Editing a nanobody against a bacterial YbaB/EbfC protein

The target was a bacterial nucleoid-associated protein of the YbaB/EbfC family.

Target sequence: MGIFDKIKDINEMRKQAKQIEMTLATVSVSGSSSGSKIKITMDGNQKIQSVEVSPDIAGDKAEIARHIRSALEDLFKQHKKILQSKFGGMMQ

Starting nanobody, numbered sequentially along the chain: QVQLQESGGGLVQAGGSLRLSCAVSGITVSDAFMYWYRQAPGKQRELVAIILTNGDTHYADSAKGRFTISRDNTKNTVYLQMDNLKPEDTAVYYCNALYKLRSYWGQGTQVTVSS

Modelled complex:
Amino acid sequence: MGIFDKIKDINEMRKQAKQIEMTLATVSVSGSSSGSKIKITMDGNQKIQSVEVSPDIAGDKAEIARHIRSALEDLFKQHKKILQSKFGGMMQ
Amino acid sequence: QVQLQESGGGLVQAGGSLRLSCAVSGITVSDAFMYWYRQAPGKQRELVAIILTNGDTHYADSAKGRFTISRDNTKNTVYLQMDNLKPEDTAVYYCNALYKLRSYWGQGTQVTVSS
């Protein structure tokens, strides 16, 4: 493979990556803590869009931190599911 | 063996409507992200509309309120309904599929909007 062919292949990969990034920006993903005390929303590129805190959230710092961790774990679980369902064939 | 074939382009007066079709073979349209792009002479190709695998749609600002992307899974076809056309909508319109990290393009259909 010559240098020209490698440059052409890199350019095609960049165009495809940009298209995938643009498409992922249109996808919305949310994760929630137990009892929906905290809800975090991001786009498909994992850019955080919002954080919603329930008005009835209570507890000390450790309990609130557990809600945050739980919401984030759910968020990334949902993100993985959306990638598999919408992009699963694309990854293979 | 994936093939995308656009049709429905032509000459139309400003304020008129056209419906573009993209017949797809080799993949199922509901398994792909489907796009309409357009390119006017001397300009960069630009996004017009997206329909995702789940049916969600997104539009460029220039298309919002005037254009509608849709699909018919029984015909494996994607559509672009274009209403209230303006001379600046004159371009070659391309159907595009993103499937399994591969991008497939049709040959394009010319839309010309006269004032």

Nothing here was measured in an experiment; the structures and binding effects are all computational predictions.

The first variant, combining Ile50→Thr in the nanobody's CDR2 with Tyr99→Asn in CDR3, was predicted to underperform the starting design, which remained the incumbent. Ile50 had grazed the target's Met22 and Thr26, and Tyr99 its Met90. The variant could not be placed reliably on the target. Both edits gave up nonpolar surface, but their effects could not be separated.

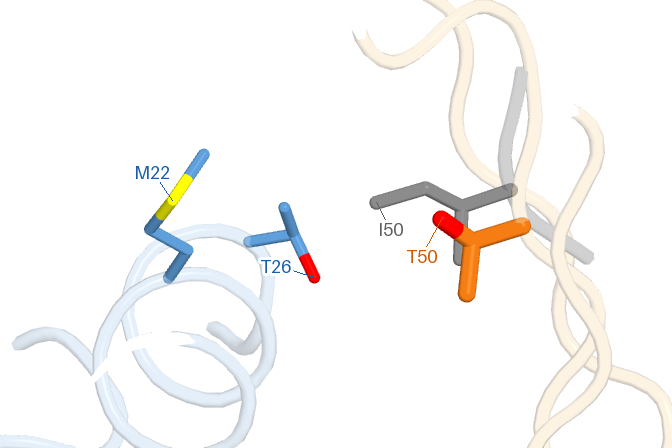
Ile50→Thr beside target Met22 and Thr26, with the old side chain in gray, the new one in orange and target residues in blue. Each close-up shows one of several predicted models, with close polar atoms joined by dashes; the text counts only contacts that most of the models share.

The Thr53→Ile variant's predicted affinity seemed about the same as the incumbent's, and the edit was set aside. In CDR2, threonine had brushed the target's Lys86, while isoleucine lightly touched the whole stretch from Ser85 to Gly88. That wider reach brought no firm packing, and the binder's Leu101 lost its contact with target Met91.

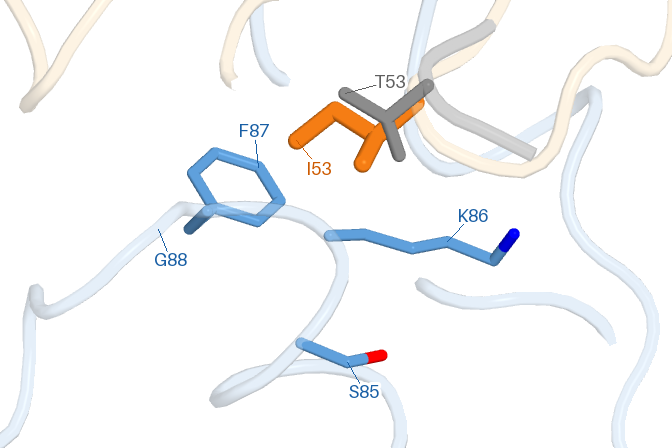
Thr53→Ile beside target Ser85, Lys86, Phe87 and Gly88.

Once Arg102→Lys was in CDR3, expected affinity was essentially unchanged, so the incumbent stayed. Both positively charged side chains only skimmed the target's Gln16. The binder's Lys100 gained packing against target Gln92, with no evident benefit.

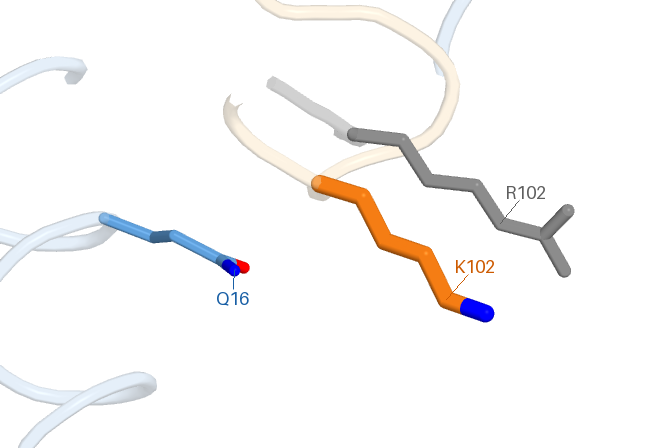
Arg102→Lys beside target Gln16.

The substitution Phe33→Ile, in CDR1, was predicted to outperform the incumbent and was carried forward. Phenylalanine had packed against the target's Thr23, Lys86, Phe87 and Met90, and isoleucine kept all but Lys86. In CDR2, Leu52 now packed on target Phe87, and Thr53 formed hydrogen bonds to the backbone of target Ser85 and Lys86. The smaller hydrophobic side chain may have let that loop settle closer, outweighing packing lost between binder Tyr35 and target Met22 and between binder Leu101 and target Met91.

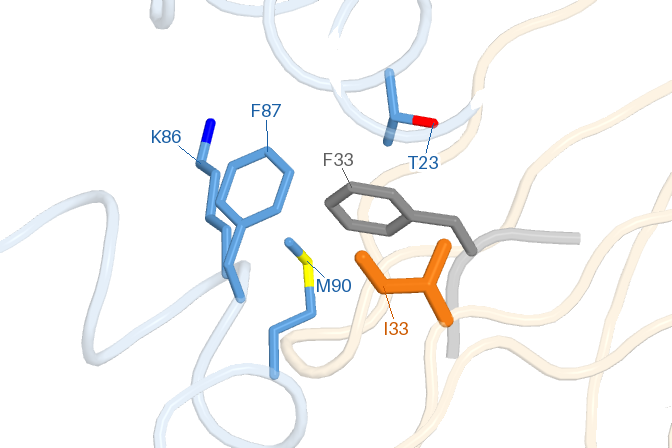
Phe33→Ile among target Thr23, Lys86, Phe87 and Met90.

With Asp56→Thr in CDR2 and Tyr99→Lys in CDR3, the next variant's predicted affinity came out lower than the incumbent's, and both edits were dropped. Asp56 had formed a salt bridge with the target's Lys86, which neutral threonine merely brushed. Position 99 stayed peripheral, trading a faint contact with target Gly89 for others with Met90 and Gln92. Despite some new packing elsewhere, the binder's Thr53 lost its hold on target Ser85 and Phe87. The missing charge pair was a plausible cause, though neither edit was tested alone.

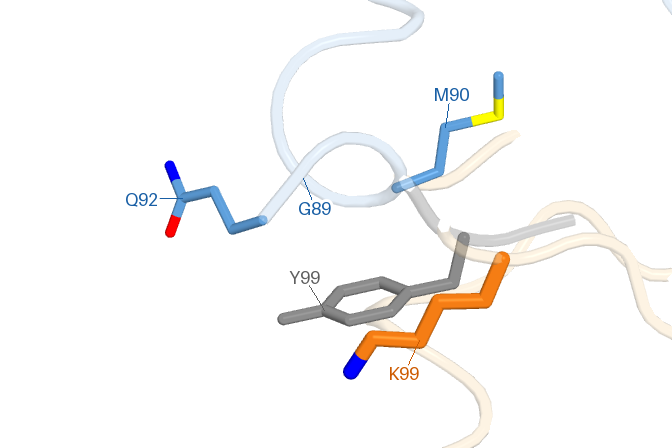
Tyr99→Lys near target Gly89, Met90 and Gln92.

Once Tyr35→His was in CDR1, predicted affinity fell sharply, and the edit was discarded. Tyrosine had packed on the target's Gln19 and hydrogen-bonded to its Thr23. Histidine is shorter and more polar, but the variant had no dependable binding pose to show what it did there, so the cause remained uncertain.

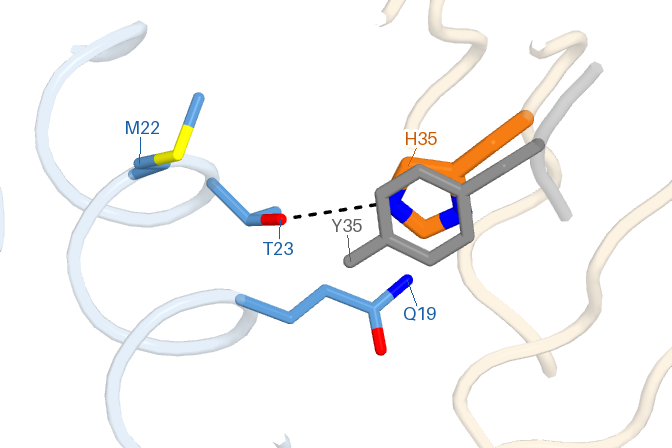
Tyr35→His beside target Gln19, Met22 and Thr23.

The CDR3 substitution Asn96→Ser was predicted to underperform the incumbent by a wide margin and was not kept. Asparagine had hydrogen-bonded to the target's Gln19, and with serine no convincing arrangement of the complex emerged. An amide offers more reach and more bonding options than a small hydroxyl, which may have made it the steadier partner for glutamine.

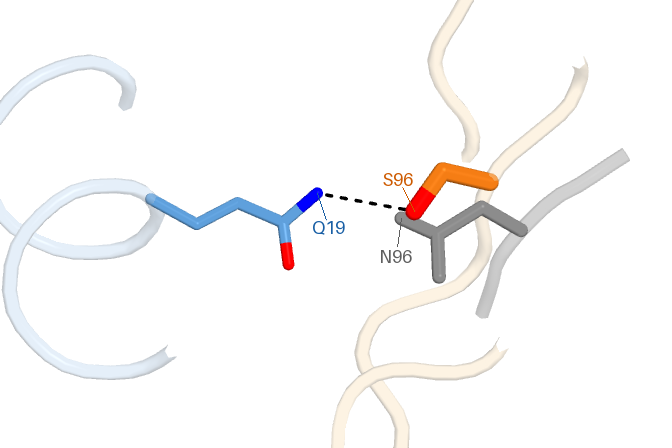
Asn96→Ser beside target Gln19.

The Leu101→Asp variant's modelled affinity appeared lower than that of the incumbent, which stayed in place. This CDR3 leucine had packed on the target's Met90, whereas aspartate made only glancing contact with Ile20 and Met90. A short, charged side chain was probably a poor match for those greasy neighbors. The binder's Thr53 also lost its hydrogen bond to the backbone of target Ser85.

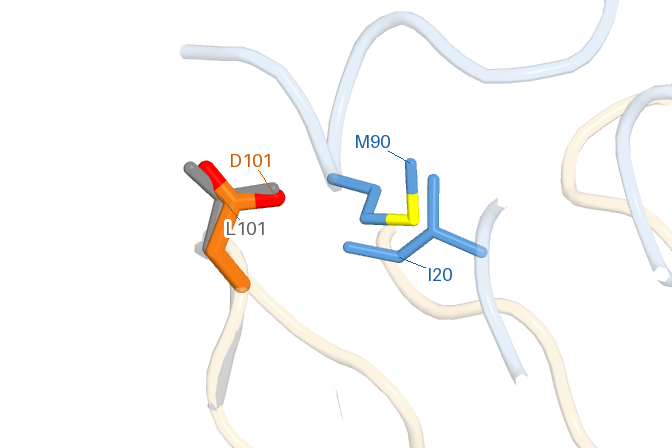
Leu101→Asp near target Ile20 and Met90.

Once Thr53→Ile and His58→Tyr were together in CDR2, predicted affinity rose, and this variant became the incumbent. Isoleucine gave up threonine's side-chain hydrogen bonds to the target backbone, but kept the backbone-to-backbone bond with target Lys86 and the packing on Phe87. Tyrosine packed on target Thr26, as histidine had. Binder Leu52 and Lys100 lost their packing on target Phe87 and Gln92, respectively, so the contacts did not explain the gain. Thr53→Ile had been neutral earlier, but that was before Phe33→Ile, leaving the credit unassigned.

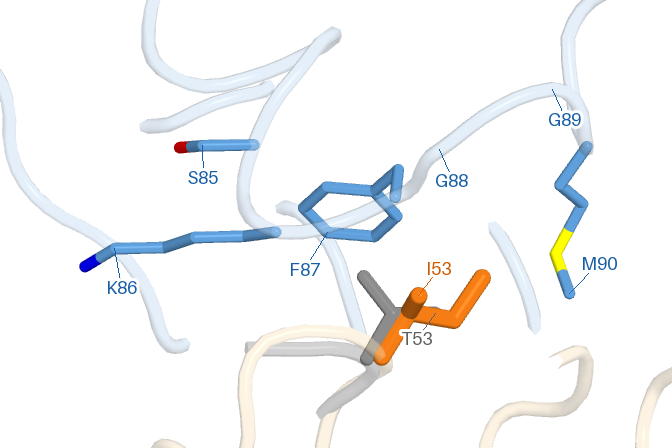
Thr53→Ile beside the target stretch from Ser85 to Met90.

The substitution Leu52→Phe, also in CDR2, was predicted to outperform the incumbent by a wide margin and took its place. Leucine had packed only on the target's Lys86, while phenylalanine reached Thr23, Val27, Lys86 and Phe87. Its broad, flat ring appeared to bridge two segments of the target that lie far apart in sequence.

The surrounding loop gained contacts too. The binder's Ile53 packed on target Gly88, its Asn54 made a backbone-to-backbone hydrogen bond with target Ser85, and its Asp56 packed on target Lys86. Binder Ile33 lost contact with target Thr23, and binder Tyr37 lost a hydrogen bond to target Gln19, apparently at little cost.

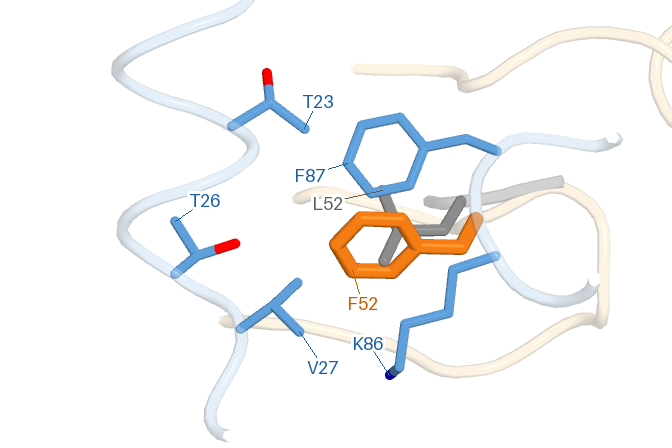
Leu52→Phe among target Thr23, Thr26, Val27, Lys86 and Phe87.

The Ile50→Phe variant seemed level with the incumbent in predicted affinity and was not adopted. The larger CDR2 side chain turned light contacts with the target's Thr23 and Thr26 into real packing, and binder Tyr37 regained its bond to target Gln19. However, binder Tyr35 stopped packing on target Thr23, as did binder Asp56 on target Lys86. The gains and losses may simply have cancelled.

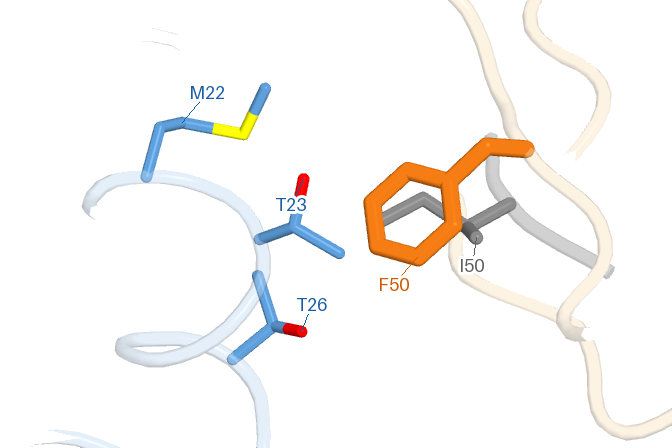
Ile50→Phe beside target Met22, Thr23 and Thr26.

Once Tyr35→Trp was in the sequence, expected affinity was lower, and tyrosine was retained. Tryptophan still packed on the target's Gln19 and Thr23 and added Met22, but it lacked the hydrogen bond to Thr23. The bulkier ring may have fitted awkwardly against this helix, even while touching more of it.

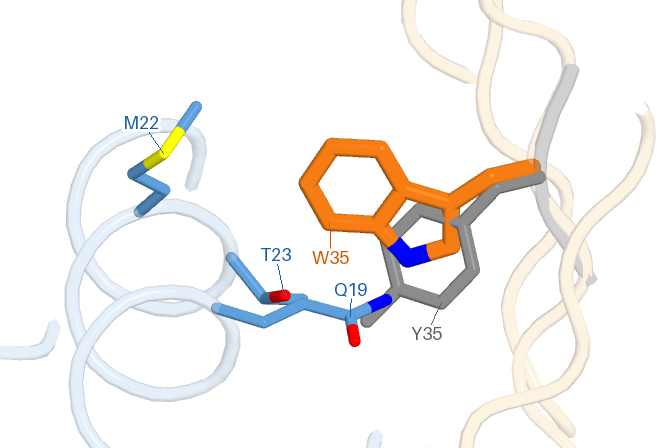
Tyr35→Trp beside target Gln19, Met22 and Thr23.

The substitution Ile33→Val was predicted to roughly match the incumbent, which kept its isoleucine. Valine, one carbon smaller, held on to the target's Phe87 but no longer packed on Met90. Binder Asn54 gained a hydrogen bond to target Ser85, while binder Asp56 lost packing on target Lys86. Either compact, branched side chain seemed to serve here.

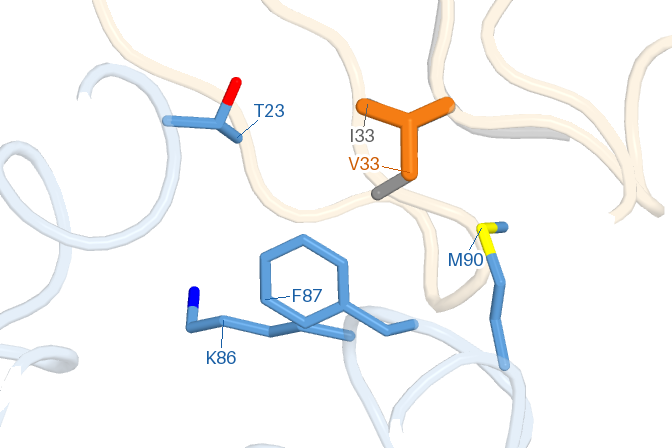
Ile33→Val among target Thr23, Lys86, Phe87 and Met90.

For the variant pairing Phe52→Trp with Asn96→Ser, predicted affinity looked lower than the incumbent's, and neither edit was kept. Tryptophan packed on the same target residues as phenylalanine, and this time serine preserved the hydrogen bond to target Gln19, which binder Tyr37 also reached. In CDR2, Asn54 lost its backbone bond with target Ser85 and Asp56 its packing on target Lys86. The larger ring may have shifted the loop, but serine had already fared badly alone, so tryptophan could not be singled out.

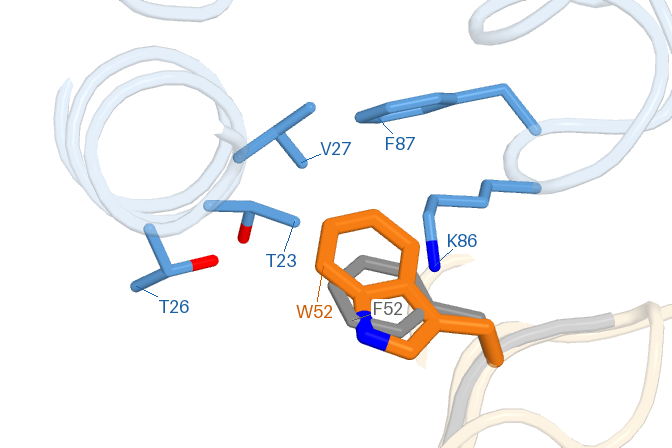
Phe52→Trp among target Thr23, Thr26, Val27, Lys86 and Phe87.

Once Tyr58→Trp was in CDR2, computed affinity was about the same, and the incumbent stood. Both rings packed on the target's Thr26, and the additional aromatic surface found no new partner.

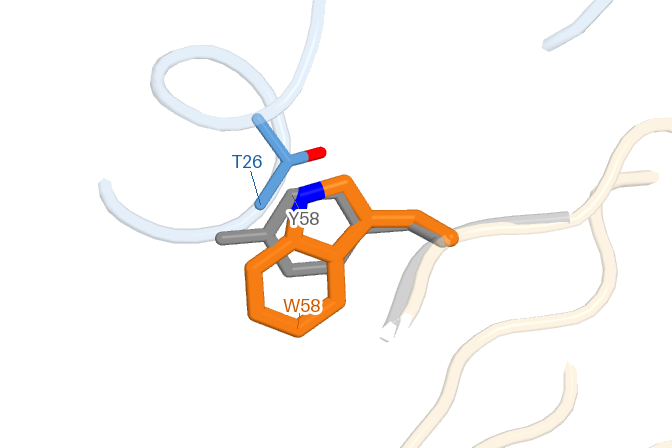
Tyr58→Trp beside target Thr26.

The CDR1 substitution Thr28→Ser was predicted to perform about as well as the incumbent and was left out. Neither side chain made lasting contact with the target, so removing a methyl group presumably had little to disturb.

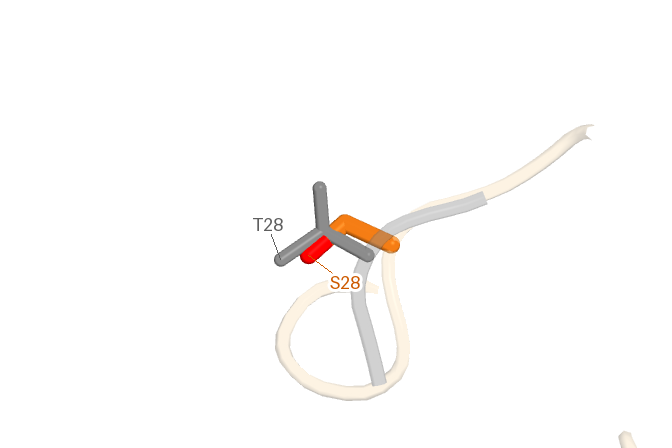
Thr28→Ser, with no target residue close enough to be drawn.

The Tyr35→Asn variant's predicted affinity appeared about equal to the incumbent's, and tyrosine again stayed. Asparagine only grazed the target's Gln19 and gave up both the packing and the hydrogen bond at Thr23. Other binder residues may have compensated, as Ile33 packed on target Thr23 while Tyr37 and Leu98 engaged target Gln19. Against that, binder Phe52, Ile53 and Leu98 lost packing on target Thr23, Gly88 and Met90, respectively. Tyrosine's hydrogen bond thus looked dispensable, at least in this background, and its loss alone could not account for the histidine and tryptophan results.

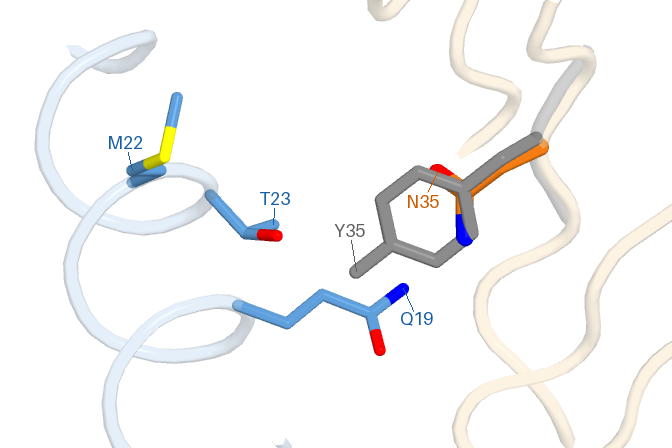
Tyr35→Asn beside target Gln19, Met22 and Thr23.

Once Phe52→Val was in the sequence, predicted affinity was far lower, and the edit was rejected. Valine packed on the target's Lys86 and Phe87 but fell short of Thr23 and Val27. The CDR2 contacts that had arrived with phenylalanine, at positions 53, 54 and 56, also disappeared. New contacts from binder Ile33 to target Thr23, and from binder Tyr58 to target Val27 and Lys86, did not make up the difference. As with leucine, the side chain was probably too small to span the site.

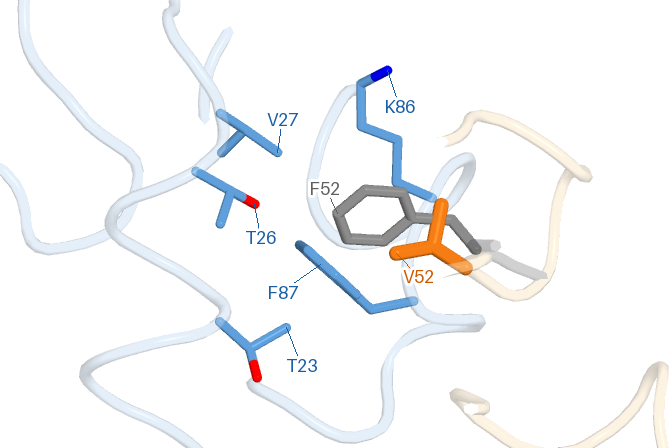
Phe52→Val among target Thr23, Thr26, Val27, Lys86 and Phe87.

The best design overall carried Phe33→Ile, Leu52→Phe, Thr53→Ile and His58→Tyr. It was predicted to bind far better than the starting nanobody, with a confidently modelled interface.

Final sequence: QVQLQESGGGLVQAGGSLRLSCAVSGITVSDAIMYWYRQAPGKQRELVAIIFINGDTYYADSAKGRFTISRDNTKNTVYLQMDNLKPEDTAVYYCNALYKLRSYWGQGTQVTVSS

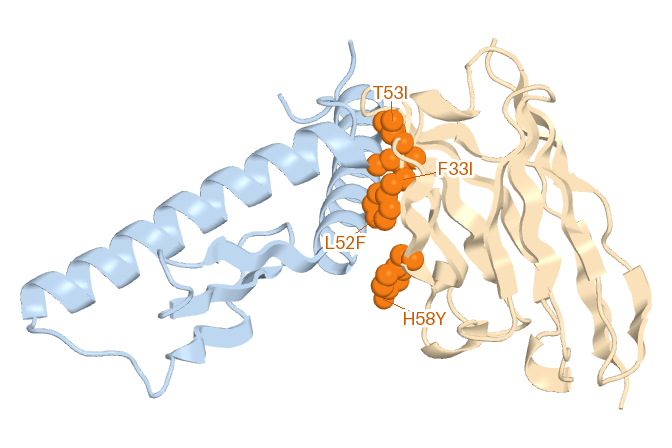
The whole final complex, with the target in pale blue, the binder in pale orange and the side chains that differ from the start as orange spheres.

For this target, the predictions favored above all a phenylalanine at binder position 52, bridging target Thr23 and Val27 on one side and Lys86 and Phe87 on the other. Alongside it they favored a compact hydrophobic residue, isoleucine or valine, at binder position 33, and leucine at 101 against target Met90. The binder's Ile53 and Tyr58 were favored as a pair, packing on target Phe87 and Thr26, respectively, and tryptophan also served at 58.

Among polar contacts, the predictions favored binder Asn96 facing target Gln19. The best design also held the backbone of target Ser85 and Lys86 through binder positions 54 and 53, and kept the salt bridge from binder Asp56 to target Lys86, although that bridge was never tested in isolation. Binder position 35 accepted tyrosine or asparagine, while the swaps at 28 and 102, and a larger ring at 50, made little difference.

The predictions argued against a smaller aliphatic residue at binder position 52, a return to phenylalanine at 33, histidine or tryptophan at 35, serine at 96 and aspartate at 101. Added bulk looked worthwhile where it joined separate parts of the target surface, but simply touching more of the target was no guarantee of better predicted binding.